The binder covered a patch on a DUF2577 domain-containing protein from Bacillota, where a strand runs into a short helix and exposes leucine and methionine side chains, with lysines and glutamines around the rim.

Target sequence: MADLVEALKQLSAETGAGLNPVIIATGVVVSVDPLKIQIDQKTTLLELMLRLTNAVKDHTTEVVIPPVVDSNGDYSSGTYTITIKNGLKIGESVFMIRDQGGQKYTVIDRT

Starting design, a helical minibinder of 87 residues: SLSELNEKIDEFAEVLIEVKDAGSNVVEIDELLSLIEAIKKDPAADITEDTLEKIAEIFMDIYKDNPDNDDLRNSFTRFYFLAQKQL

This is the structural model for those sequences.
Amino acid sequence: MADLVEALKQLSAETGAGLNPVIIATGVVVSVDPLKIQIDQKTTLLELMLRLTNAVKDHTTEVVIPPVVDSNGDYSSGTYTITIKNGLKIGESVFMIRDQGGQKYTVIDRT
Amino acid sequence: SLSELNEKIDEFAEVLIEVKDAGSNVVEIDELLSLIEAIKKDPAADITEDTLEKIAEIFMDIYKDNPDNDDLRNSFTRFYFLAQKQL
Repeated sequence: MADLVEALKQLSAETGAGLNPVIIATGVVVSVDPLKIQIDQKTTLLELMLRLTNAVKDHTTEVVIPPVVDSNGDYSSGTYTITIKNGLKIGESVFMIRDQGGQKYTVIDRT
Repeated sequence: SLSELNEKIDEFAEVLIEVKDAGSNVVEIDELLSLIEAIKKDPAADITEDTLEKIAEIFMDIYKDNPDNDDLRNSFTRFYFLAQKQL
């Protein structure tokens, strides 16, 4: 009997999650330190509710530059670390995906 | 609904008490529990932008010390979204 009760609790929880489907959402950045994104008149997402893609955050990457010779005949080649400055700014509009369950938003890119 | 909000307050309070009982953030948790219990008693008076901002600030201090605690983050988030809908 206890196992049936636990199975019903699990089914109820899964049914509730299914009533909060994945949706596409838009929002506007209203703060950047800390990051806050307003999605409607009453709802503002806090930083702990957000996951950022590289399209909307500063990040580093490595680039490989193939061999080149400069005007002096000197040879230059290598792997370099660069910083891409994609951080969000106040007033920017963003496109997001809300996870199933409705608790986490992935910020995909600017619109 | 106020019934759903009260349920989520109880769930959030339970998780906060577990963290407090483990010895973490006792003062901050006591303050936060006081604020969310006040919302249960008088939601029309105590759900304001200022009160929710204060709750979020206190919670962030607690969460910074407990960043791997998914129950803490999830119970806050469920509460916070419902509370915002009451503004």

The binder's third and fourth helices lay across target L46, L48 and M49, reaching target K42 and Q103 at the edges. All structures and effects on binding described here were computed, not measured. Each design was made by substitution in the incumbent, the best binder up to that point.

The first design combined E53->A + F59->Y + K85->E. Binder E53 had formed a salt bridge with target K36, F59 had rested on target L48, and K85 had grazed target D40, K42 and T43. It scored far below the starting design. No reliable binding pose emerged, and the damage could not be assigned to any one substitution.

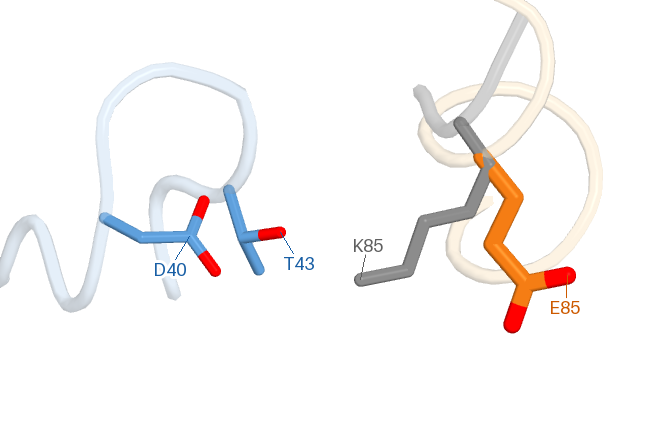
K85->E beside target D40 and T43, with the old side chain in gray, the new one in orange and target residues in blue. Each close-up shows one of several predicted models, with close polar atoms joined by dashes; the text goes by what most predictions agree on, which may be fewer bonds.

M60->F changed a third-helix methionine that lay against target L48. Predicted affinity fell. The binder could no longer be placed with confidence, perhaps because a rigid ring did not fit where a flexible chain had.

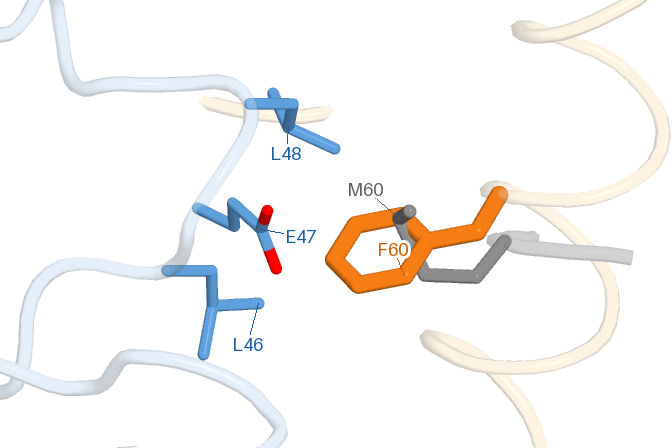
M60->F near target L46, E47 and L48.

E53->M replaced the glutamate paired with target K36. This design ranked lower than the incumbent, and its pose was uncertain. The lost charge pair may have mattered in this background, or a long, uncharged chain may have suited the polar rim poorly.

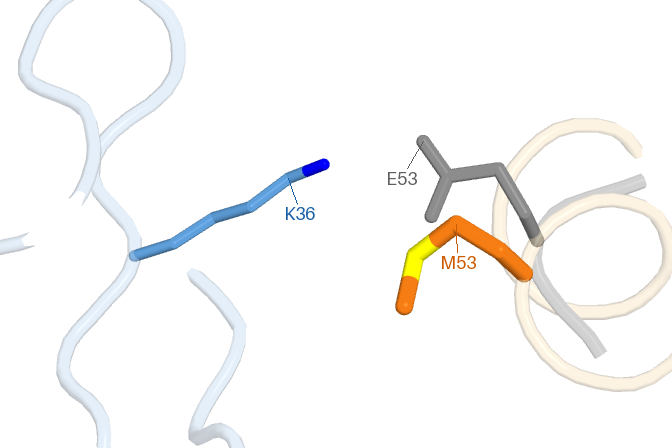
E53->M next to target K36.

R78->A + F81->Y + L87->D altered the fourth helix and the tail. R78 had brushed target Q103, F81 had packed against target T43, L45 and M49, and the backbone of L87 had hydrogen-bonded to target K42. The design scored about level with the incumbent and was not kept. A78 still brushed Q103, Y81 retained only T43, and D87 formed a salt bridge with K42. The effects may each have been small, or may have cancelled.

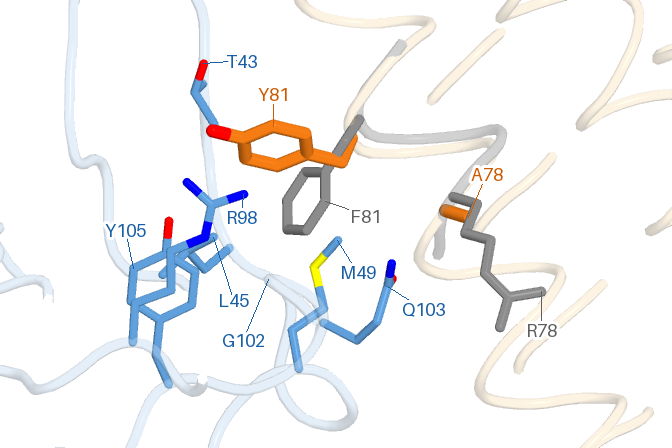
F81->Y and R78->A among target residues including T43, L45, M49 and Q103.

L87->I changed only the terminal residue, whose backbone bonded to target K42. Predicted affinity was essentially unchanged, and the incumbent stayed. The hydrogen bond survived, as suits a contact made by the main chain, although binder Q84 stopped packing against target T43.

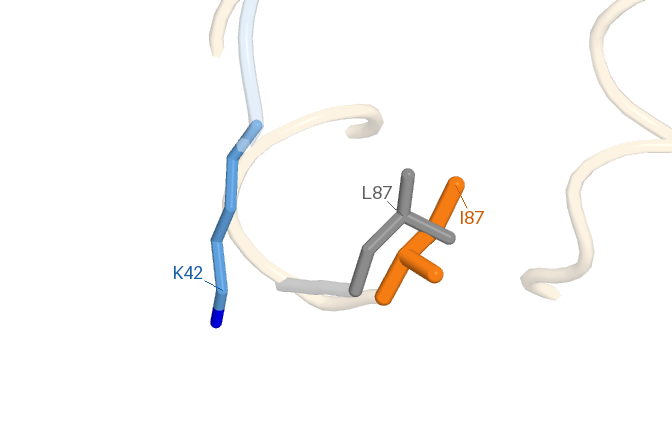
L87->I beside target K42.

E53->R reversed the charge on the partner of target K36. It scored below the incumbent and yielded no dependable pose. A long, positive side chain facing a lysine was a plausible cause.

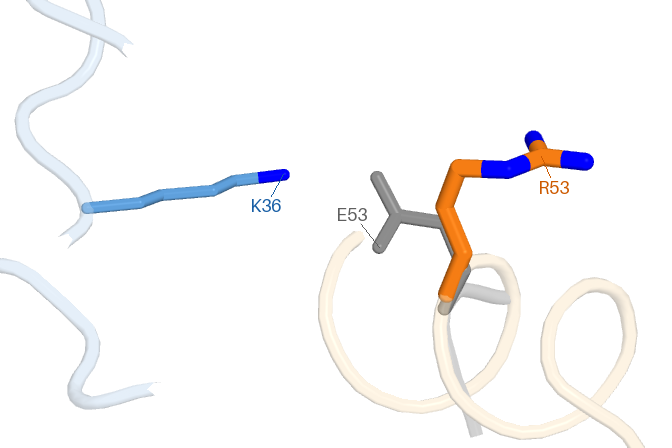
E53->R facing target K36.

In E37->M + Y80->S + K85->Q, E37 had made no steady contact, Y80 had covered target L46 and M49, and K85 had only skimmed the rim. The design ranked far lower, with no convincing placement on the target. Stripping an aromatic ring from the hydrophobic patch was the likeliest reason, though Y80->S was never tested alone.

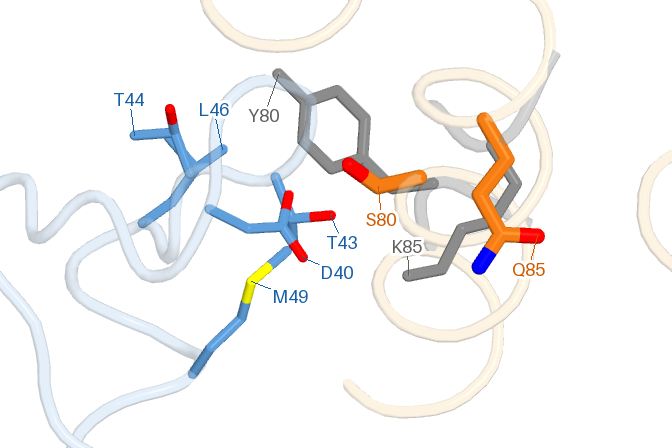
Y80->S and K85->Q with target D40, T43, T44, L46 and M49.

E49->R reversed a charge on the third helix, at a position with no steady target contact. Predicted affinity rose sharply, and this design became the incumbent. Binder R49 hydrogen-bonded to the backbone of target Q41, while the bridge from binder E53 to target K36 disappeared. Arginine's reach and its hydrogen-bond donors probably let it anchor the helix to a loop that glutamate had left unused.

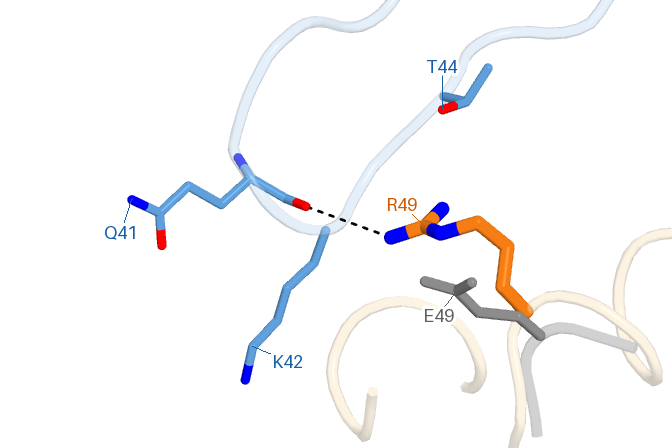
E49->R near target Q41, K42 and T44.

N74->Y + T77->I + Q84->E ran along the fourth helix. N74 had leaned on target Q103, T77 on target M49 and Q103, and Q84 had met target T43 while hydrogen-bonding to the backbone of target T44. The result scored far below the incumbent and had no trustworthy pose. Glutamate cannot donate a side-chain hydrogen bond as glutamine does, and the larger residues at 74 and 77 may have crowded the target, but these explanations could not be separated.

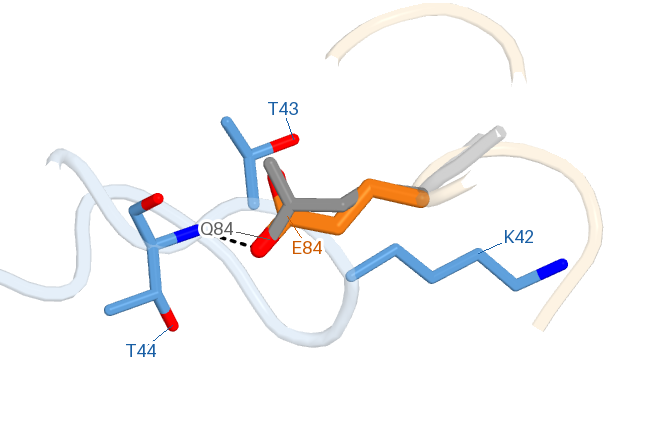
Q84->E alongside target K42, T43 and T44.

A56->G + N74->Q trimmed an alanine that grazed target L46 and lengthened the amide lying against target Q103. The pair ranked higher and was carried forward. G56 and Q74 kept the same partners, but their neighbours changed: binder R73 gained a hydrogen bond to Q103 and no longer sat close to the like charge of target K104, and binder F76 picked up target M49. These indirect changes may explain the gain, which could not be credited to either substitution alone.

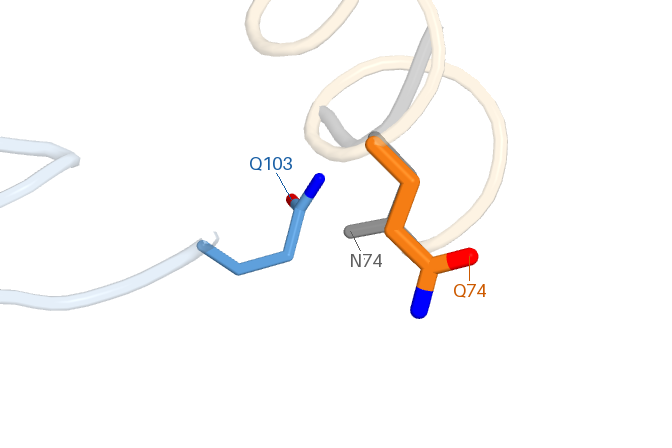
N74->Q beside target Q103.

F81->W enlarged a ring that, in this incumbent, contacted target T43, L45, M49 and Y105. Predicted affinity fell. W81 kept T43 and Y105 and reached target I39, but left L45 and M49, and binder F76 also lost M49. Binder K85 gained a salt bridge to target D40 and a hydrogen bond to T43, evidently without compensating. The bulky indole may have shifted the helix away from the hydrophobic centre.

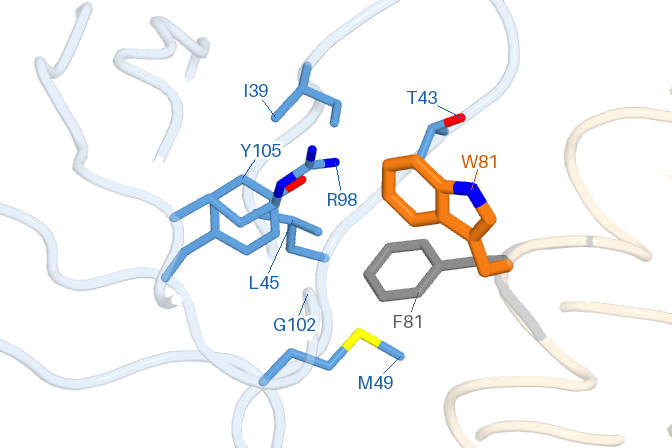
F81->W among target residues including I39, T43, L45, M49 and Y105.

Y63->H + T77->V + F81->L changed the tyrosine on target L48, the threonine on target M49 and Q103, and that same phenylalanine. The design scored above the incumbent and replaced it. H63 and V77 kept their predecessors' partners, while L81 packed only against M49. Binder Q74 gained a backbone hydrogen bond to Q103, and binder F76 lost M49. Valine has threonine's shape without the hydroxyl and may have suited the methionine better, although no substitution was isolated. Broad contact at binder position 81 appeared dispensable.

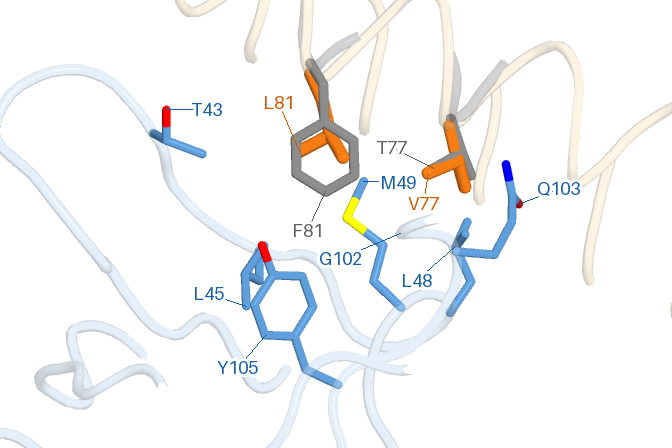
F81->L and T77->V with target residues including T43, L45, M49 and Q103.

F76->N + L81->I replaced the ring over target L46 and L48 and the leucine on target M49. Predicted affinity fell steeply. N76 made only glancing contact with L48, as did I81 with M49, and binder R73 and Q74 both lost their hydrogen bonds to target Q103. A small polar residue over exposed leucines was probably the main fault, though isoleucine's different branching may have contributed.

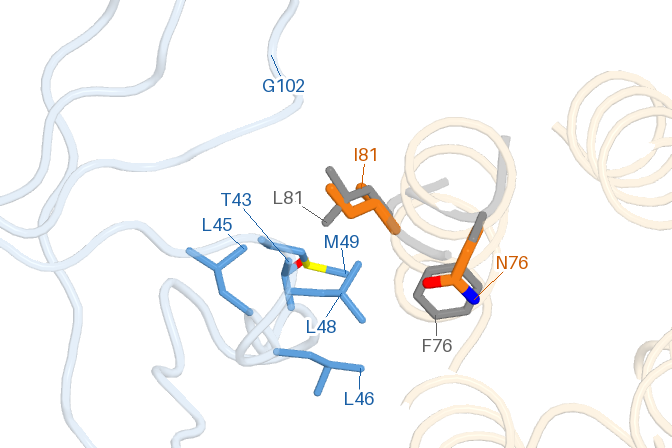
L81->I and F76->N near target residues including L46, L48 and M49.

H63->L + R73->I changed residues that both lay against target L48, with R73 also hydrogen-bonding to target Q103. This design ranked far lower, and no pose could be trusted. Isoleucine has neither arginine's reach nor its donors, which may account for the loss, but a role for H63->L could not be excluded.

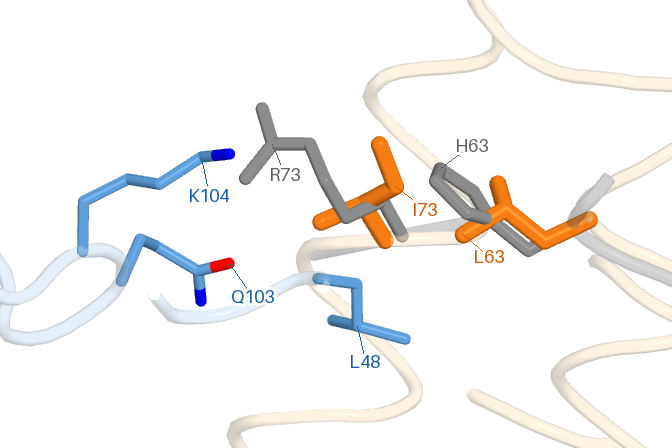
R73->I and H63->L laid onto the earlier design's pose, with target L48, Q103 and K104.

E53->P removed a glutamate that, in the current incumbent, again formed a salt bridge with target K36. The ranking hardly moved, and E53 was retained. P53 made no steady target contact, so the bridge appeared optional by this stage, possibly because binder R49 now helped hold the helix. The contacts did not explain why a helix tolerated proline here.

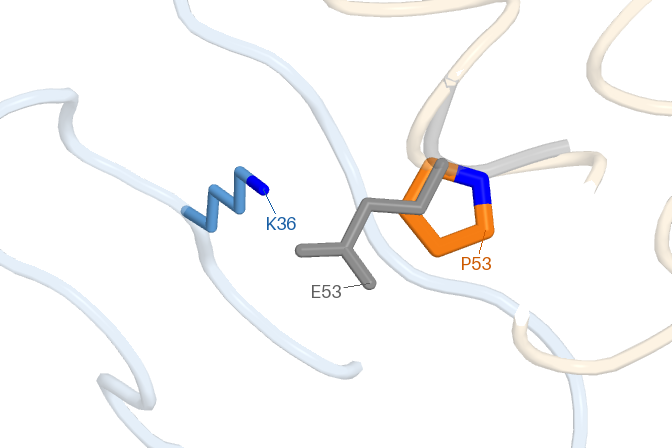
E53->P next to target K36.

M60->W + V77->L enlarged the side chain on target L48 and the one against target M49 and Q103. It scored far below the incumbent, without a credible pose. Crowding seemed likely and agreed with the earlier phenylalanine at 60, although either substitution could have been responsible.

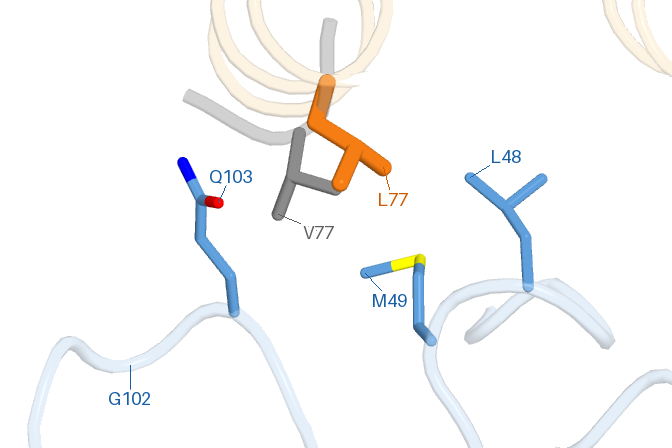
V77->L near target L48, M49, G102 and Q103.

M60->S shortened the methionine resting on target L48. Predicted affinity held about steady, and the substitution was not adopted. S60 only brushed target L46 and L48, and binder R73 lost its packing against L48. Position 60 thus seemed more sensitive to added bulk than to lost contact.

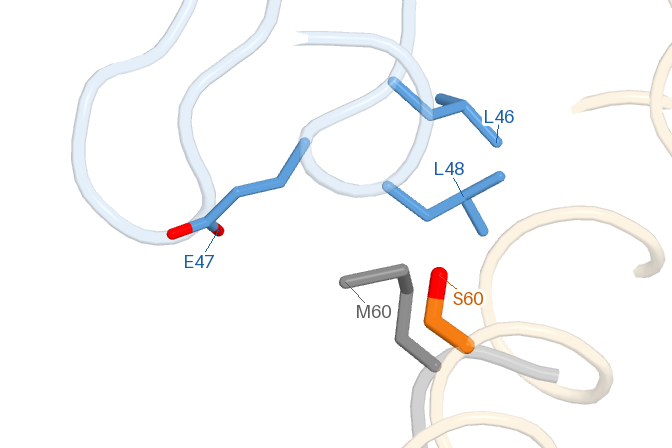
M60->S beside target L46, E47 and L48.

The best design overall carried E49->R + A56->G + Y63->H + N74->Q + T77->V + F81->L. It ranked far higher than the starting design, and its interface was predicted with confidence.

Final sequence: SLSELNEKIDEFAEVLIEVKDAGSNVVEIDELLSLIEAIKKDPAADITRDTLEKIGEIFMDIHKDNPDNDDLRQSFVRFYLLAQKQL

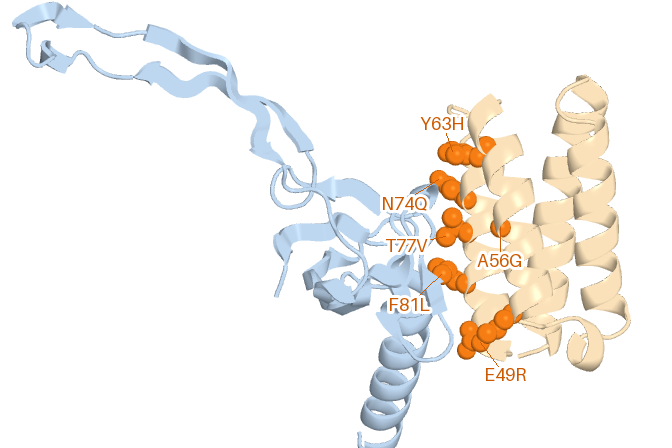
The whole final complex, with the target in pale blue, the binder in pale orange and side chains that differ from the start as orange spheres.

The predictions favored a binder that covered target L46, L48 and M49 with well-fitted, mostly nonpolar side chains: aromatic rings at binder 59, 76 and 80, a compact valine at 77 and a leucine at 81, with H63 also against L48. Around that centre they favored hydrogen bonds. Arginine at binder 49, reaching the backbone of target Q41, had the clearest support as a lone substitution. Binder R73 and Q74 engaged target Q103, Q84 bonded to the backbone of target T44, and the binder's main chain at 85 and 87 held target K42.

The predictions disfavored aromatic bulk at binder 60, tryptophan at 81, and methionine or arginine at 53, even though the salt bridge there proved expendable in the final background. On the less certain evidence of combined substitutions, they also argued against small polar residues at 76 or 80, side chains larger than valine at 77, and removal of the hydrogen-bond donors at 73 or 84.